Designing a minibinder for an Aequorivita sublithincola helix-turn-helix protein

A phenylalanine stands out on one helix of the target, a putative transcription regulator from Aequorivita sublithincola. Several side chains of the starting three-helix binder gather around its ring. All structures here are computed, and every change in binding is a prediction rather than a measurement.

Target sequence: MYQFIRPLTFASLDLRENNKELLSWLAKRAKEFSMPEPHPIEAIKFMMEQRGINDKDLGVIIKSRSRVSEVLNLKRPLSLEMIKKIHKHLKIPADILIRDYELSV

Starting binder: MSEKKKILKEIKELFDENSENYDDVLEELKEIENNIMKNDDLSEEEKKEFEKALDKLVREVFIFFIWIKKYKRRQ

Backbone model:
Amino acid sequence: MYQFIRPLTFASLDLRENNKELLSWLAKRAKEFSMPEPHPIEAIKFMMEQRGINDKDLGVIIKSRSRVSEVLNLKRPLSLEMIKKIHKHLKIPADILIRDYELSV
Amino acid sequence: MSEKKKILKEIKELFDENSENYDDVLEELKEIENNIMKNDDLSEEEKKEFEKALDKLVREVFIFFIWIKKYKRRQ
């Protein structure tokens, strides 16, 4: 009962017109243009803004209100436990969150 | 104008008013993934390949919207 695996195409997906244009453009340009991966803290701040959550809400998510400011201001690295909780609750791809980055001094 | 700058300008012009549609795009893609997972005509291997392809696409869309939002604010 083996079936041929069929790759996904954006043309076969039932998408709204603006999303179809975006996804088609990304597929066409993928080899020609590589967008830089975001800084992990930039990604967190983006999702906080998109979903209207503040520093207090992030403190609930990571179960440490005292560390939120230090993490967001690059004074403390993300721990593995913070990465797991942020990935789970904010739906940020884990491979973005685990990237190494410099802390501010 | 470098090729990178030219491409960035093209993206901005095409999606400027839609740069805040990340959750909308994500929701459509997740709905498609759910429908694929419910499709009994697909094998578990085929479902995993679709899920992997969609996860990669979601990642690229995520990166795109962060980058465009950051670029738009500098303008």

Each candidate makes swaps in the binder and is compared with the working design, the best so far.

1. How does predicted affinity change with I7Q, N18R, I66V and W67L? Prediction: it rises. In helix 1, binder position 7 lets go of target W25 and F33, and position 18 leaves target N18. In helix 3, the smaller V66 still reaches target P38, A43 and F46, while L67 keeps target M35 and P36 and trades F33 for P38. Smaller side chains may fit better here, but no swap earns individual credit. All four enter the working design.

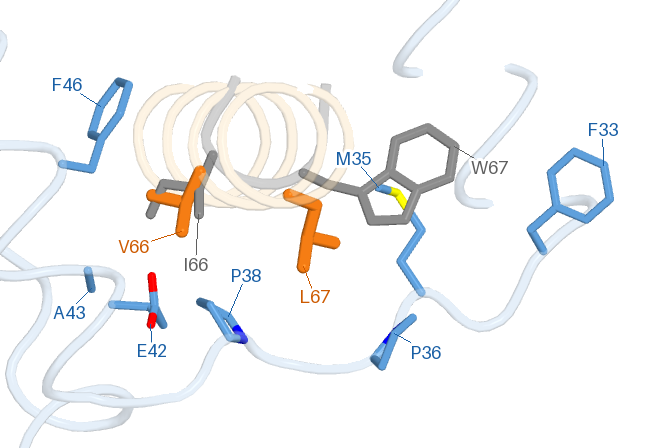
I66V and W67L near target M35, P36, P38 and F46, with old side chains gray, new ones orange and target residues blue. The close-ups each come from a single predicted structure, whose polar contacts are dashed; only those that persist from model to model count as bonds in the text.

2. In the model, do A53M and R59F tighten or loosen the complex? Prediction: neither, appreciably. In helix 3, binder M53 finds a new contact with target F10. Binder F59 lies against target P93 and I96 but gives up arginine's salt bridges to target E37 and D95. New hydrophobic contact may offset the lost charge pairing. Neither swap is kept.

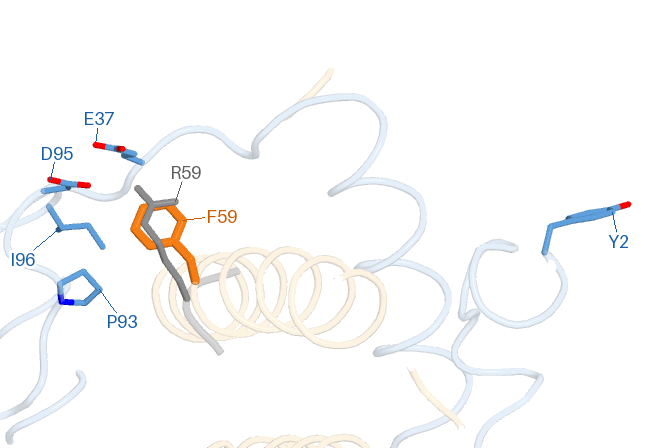
R59F beside target E37, P93, D95 and I96.

3. Do I63N and K69A undermine the working design's modelled binding? Prediction: no, they improve it greatly. Both helix 3 positions keep a partner, N63 with target P38 and A69 with target F46, while losing target I96 and a salt bridge to target E49, respectively. Binder E60 gains a hydrogen bond to target S34, and binder R59 reaches I96. Helix 3 may seat better against the target's loop, though the swaps' shares are unknown. Both are carried forward.

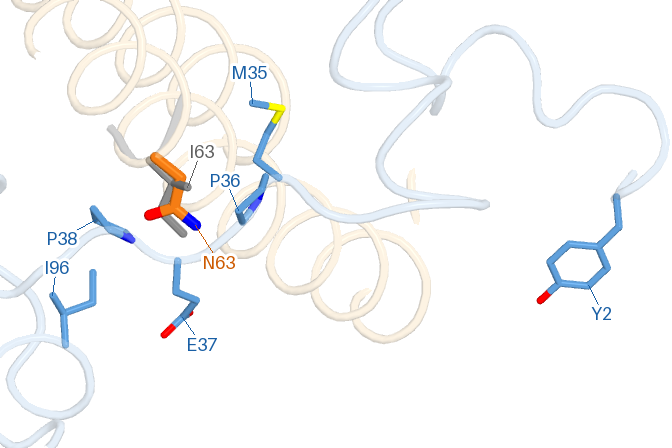
I63N near target P36, E37, P38 and I96.

4. How does F50Y rate for expected binding? Prediction: neutral, most likely. This helix 3 ring moves from target F10 to F4, I5 and L8, and the tyrosine hydrogen-bonds to the backbone of F4. One set of contacts seems simply to replace another, and the working design stays.

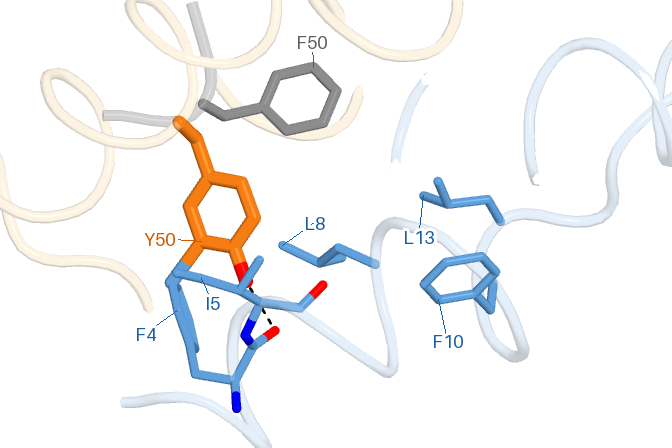
F50Y among target F4, I5, L8 and F10.

5. Up, down or flat: where do L29F and K70L send predicted binding? Prediction: down. In helix 2, binder F29 touches target L23 just as leucine does. In helix 3, L70 scarcely reaches target E42, an acid better suited to lysine. Helix 1 also loses contacts with target L22, W25 and M35. Either swap could be responsible, and both are dropped.

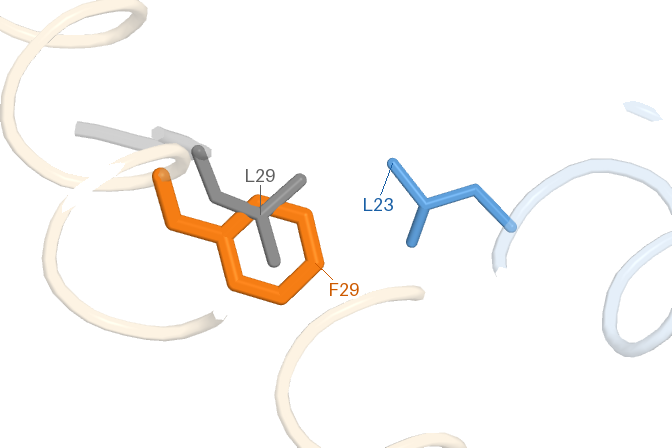
L29F next to target L23.

6. Is F15M expected to bind worse than the working design? Prediction: no, about equally. Binder F15, in helix 1, rests on target E21, L22 and W25, whereas methionine finds no lasting partner. Those ring contacts apparently contribute little. The swap is not kept.

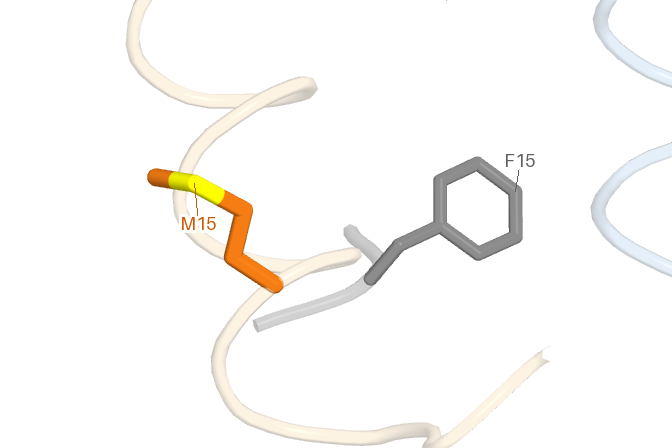
F15M, with the old binder overlaid on the new pose and no target residue near enough to draw.

7. What happens to predicted affinity with R59F and E60T? Prediction: it falls sharply. Binder F59 keeps hydrophobic contact but loses both salt bridges. The shorter T60 forfeits hydrogen bonds to target S34 and the M35 backbone, only grazing target L26 and A30. Since R59F is tolerated in candidate 2, suspicion falls on T60 or the combined loss, although the surrounding design differs. Neither swap stays.

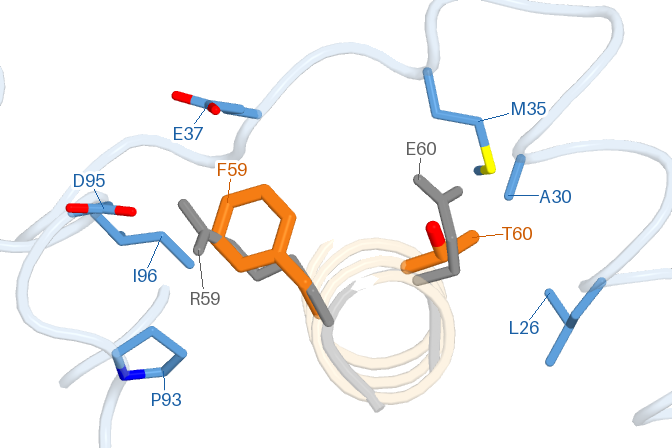
R59F and E60T near target A30, M35, E37 and D95.

8. Do R59G and F64E tighten or loosen the modelled complex? Prediction: they loosen it greatly. Binder G59 has no side chain to pair with target E37 and D95, and glycine may weaken helix 3. Binder E64 brings charge to a hydrophobic patch, keeping target M35 but losing L22 and L26. The binder adopts a different pose, and both swaps are discarded.

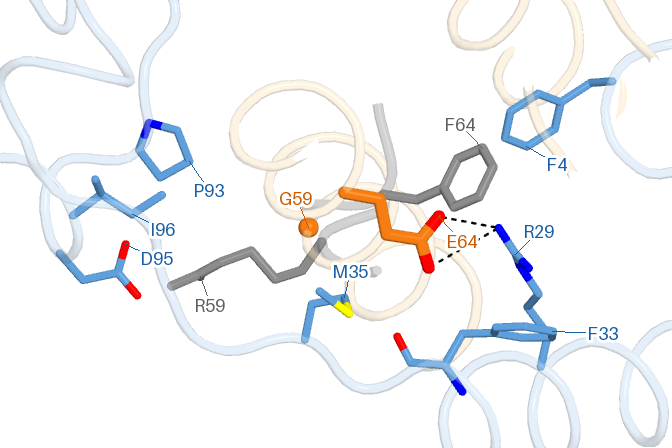
F64E and R59G with target F33, M35, P93 and D95.

9. Do L14E, R18K, N63I and R74S undermine predicted binding? Prediction: yes, they do. Binder position 14 leaves target W25, while positions 18 and 74 lose salt bridges to target E21 and E42. Restored I63 still touches target P38, but binder E60 loses its hydrogen bond to target S34. This echoes candidate 3, hinting that N63 supports that bond, though the other losses could explain the decline. None is kept.

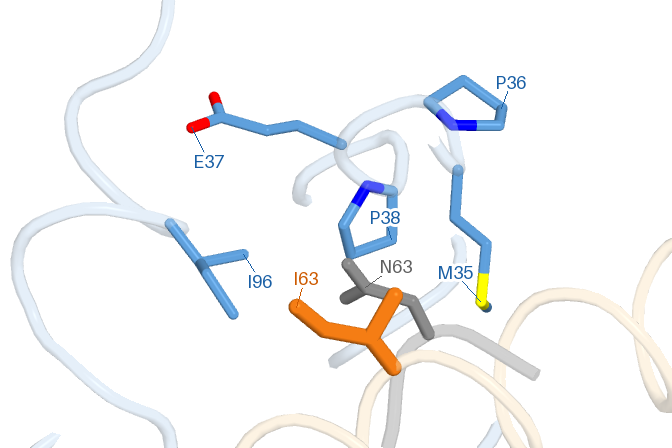
N63I near target M35, E37 and P38.

10. How do E28Y, E46I, L57Y and R59M rate for modelled binding? Prediction: very harmful, most likely. In helix 2, Y28 loses glutamate's hydrogen bonds to target N19 and the R16 backbone, and finds no replacement. In helix 3, position 46 remains out of contact, Y57 trades target F10 and A27 for R29 and A30, and M59 cannot form salt bridges. The pose shifts, blame cannot be divided, and the working design stands.

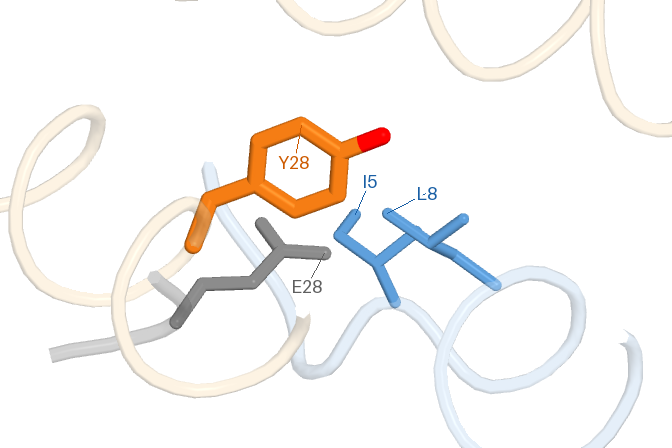
E28Y near target I5 and L8, with the old binder overlaid on the new pose.

11. Is expected binding up, down or flat with I32V, E46R, R59M and F65W? Prediction: far down. Binder V32 still meets target L13, W65 still meets target L22 and F46, and binder R46 has no steady partner. Binder M59 again lacks the salt bridges, and helix 2 loses target L23. Lost charge pairing and tryptophan's bulk are plausible causes, neither tested alone. All four are dropped.

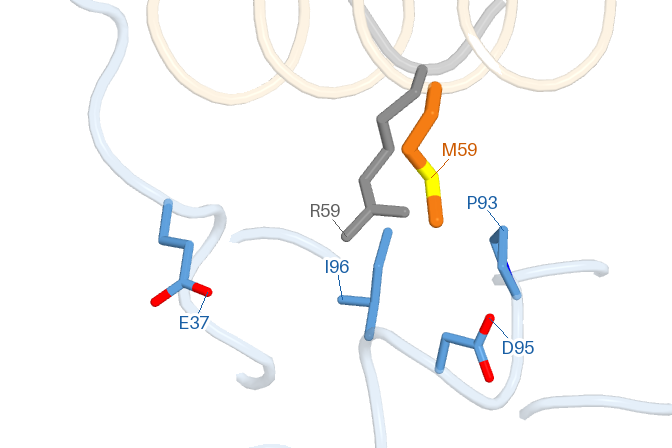
R59M beside target E37, P93, D95 and I96.

12. Are R59Q and L67A expected to bind worse than the working design? Prediction: yes, worse. Uncharged binder Q59 only brushes target D95, while A67 loses target P36 and hardly reaches M35. The pose shifts, and binder L14 and F15 leave target W25. Weakening two holds on helix 3 probably lets the binder slide. Neither swap is adopted.

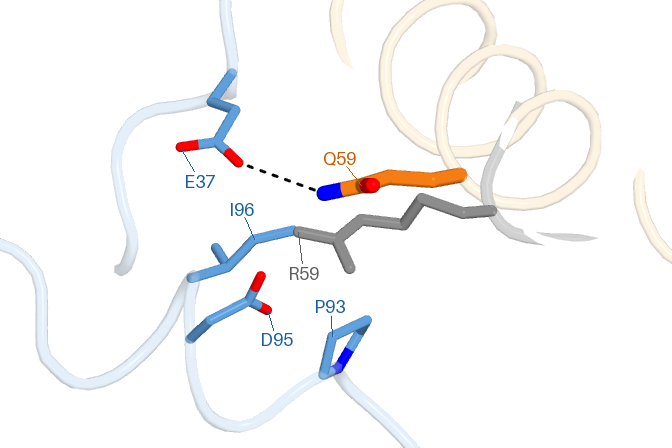
R59Q near target E37, P93, D95 and I96.

13. What does F15A do to predicted affinity? Prediction: it holds about steady. Removing the binder's ring erases its contacts with target E21, L22 and W25. As with methionine, the loss appears to cost little, so this position is unlikely to be an anchor. The working design keeps F15.

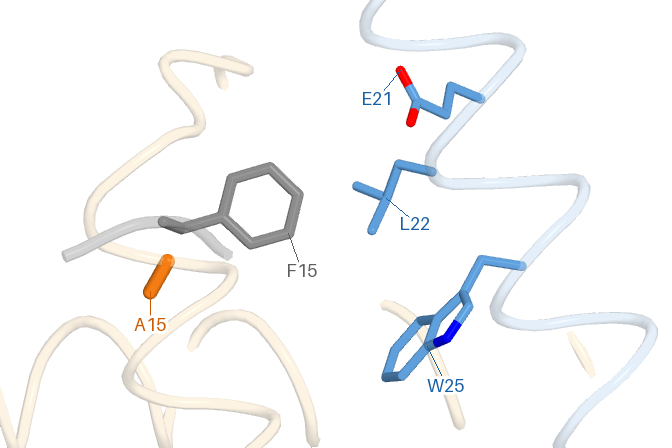
F15A with target E21, L22 and W25.

14. In the model, do F15W and K70S tighten or loosen the complex? Prediction: it is essentially unchanged. Despite its size, binder W15 retains only target L22. Binder S70 still touches target E42, suggesting that lysine's charge is dispensable there. Neither swap is carried forward.

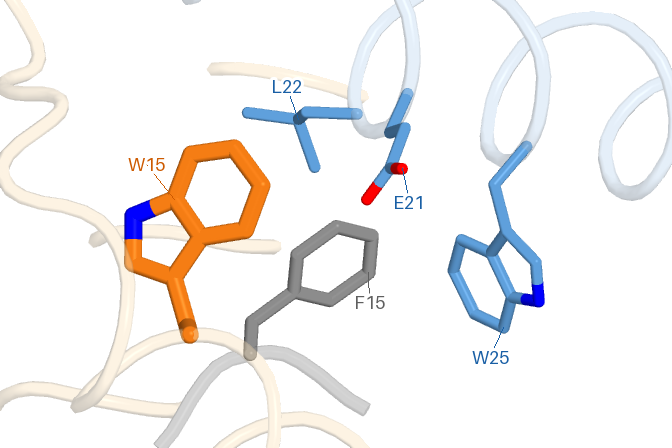
F15W beside target E21, L22 and W25.

15. Do E27V, A53L, E60H and F65Y undermine expected binding? Prediction: yes, they weaken it. Binder positions 27 and 53 have little or no contact before or after. Binder H60 touches target A30 but abandons the hydrogen bonds to S34 and M35, while Y65 keeps target F46 and loses L22. As in candidate 7, losing glutamate's hold on the loop is a plausible cause. The swaps are dropped.

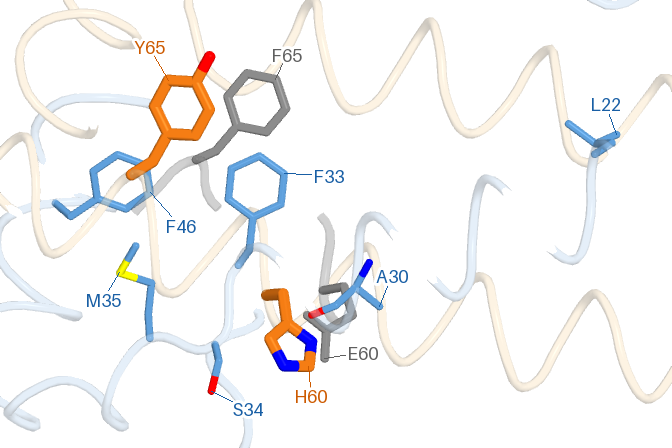
E60H and F65Y with target L22, S34, M35 and F46.

16. How do F15Y, E46L, N63W and F65Y rate for predicted binding? Prediction: strongly harmful, most likely. Binder Y15 loses its partners, L46 just grazes target L23, and Y65 again loses target L22. Binder W63 spreads from target P38 onto M35 and E37, and the pose shifts. Its bulk may crowd the loop, but it is not tested alone. The working design is unchanged.

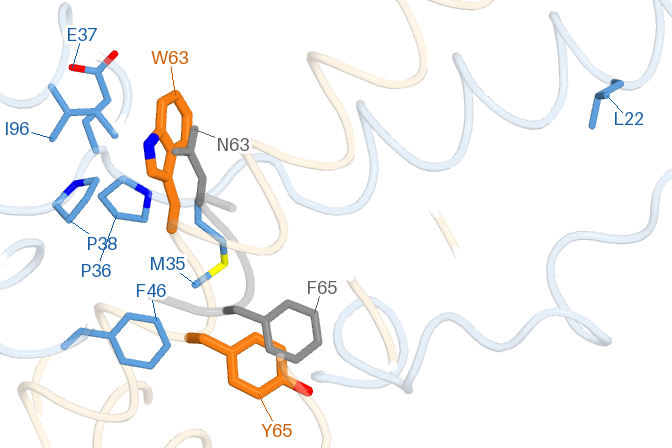
N63W and F65Y with target M35, E37, P38 and F46.

17. Up, down or flat: what does E28F do to modelled binding? Prediction: up. Binder position 28 gives up target L15, R16 and N19, hydrogen bonds included, to lay its ring on target L8. The pose shifts: helix 1 loses several hydrophobic contacts, but binder K4 meets target D14 and binder Q7 hydrogen-bonds to the backbone of target S12 and D14. The gain may owe as much to this rearrangement as to the ring. E28F is kept.

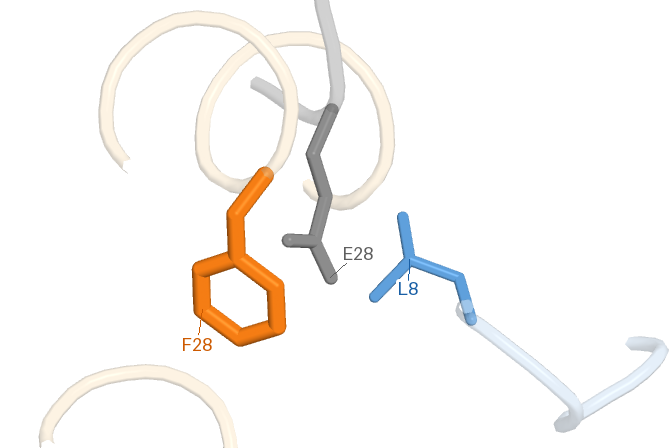
E28F near target L8, with the old binder overlaid on the new pose.

Candidate 17 is the best overall, carrying I7Q, N18R, E28F, I63N, I66V, W67L and K69A. It is predicted to bind far better than the start, with a confidently modelled interface.

Final binder: MSEKKKQLKEIKELFDERSENYDDVLEFLKEIENNIMKNDDLSEEEKKEFEKALDKLVREVFNFFVLIAKYKRRQ

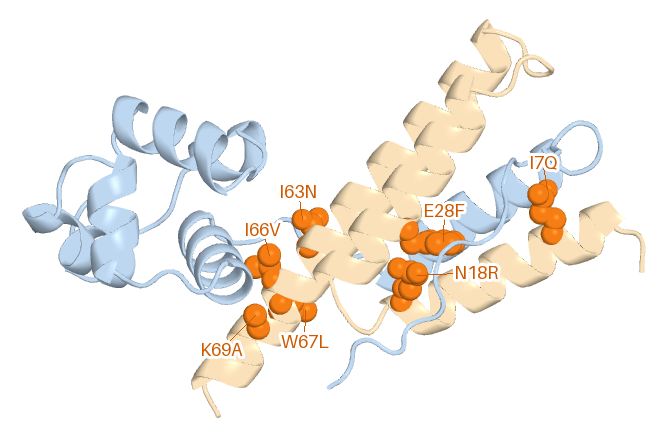
The whole final complex, with the target pale blue, the binder pale orange and side chains that differ from the start as orange spheres.

What does this target want? The predictions favor a hydrophobic face on helix 3. Binder F62, F65, V66 and A69 surround target F46, while binder F64 and L67 cover target M35. F62, never swapped, also reaches target M47, I92, P93 and I96.

Beside that face, the predictions favor binder R59 paired with target E37 and D95, binder E60 hydrogen-bonded to the loop at target M35, and a small polar residue at binder 63, where N63 finally bonds to target E37. Phenylalanine at binder 28, against target L8, is the only gain traced to a single swap. Binder 15 tolerates varied side chains, at least before that swap shifts the pose.

The predictions discourage charge at binder 64, larger rings at 63 or 65, alanine at 67, and replacing E60 or R59, although phenylalanine at 59 is tolerated once. These cautions all come from combined swaps, so each remains an inference.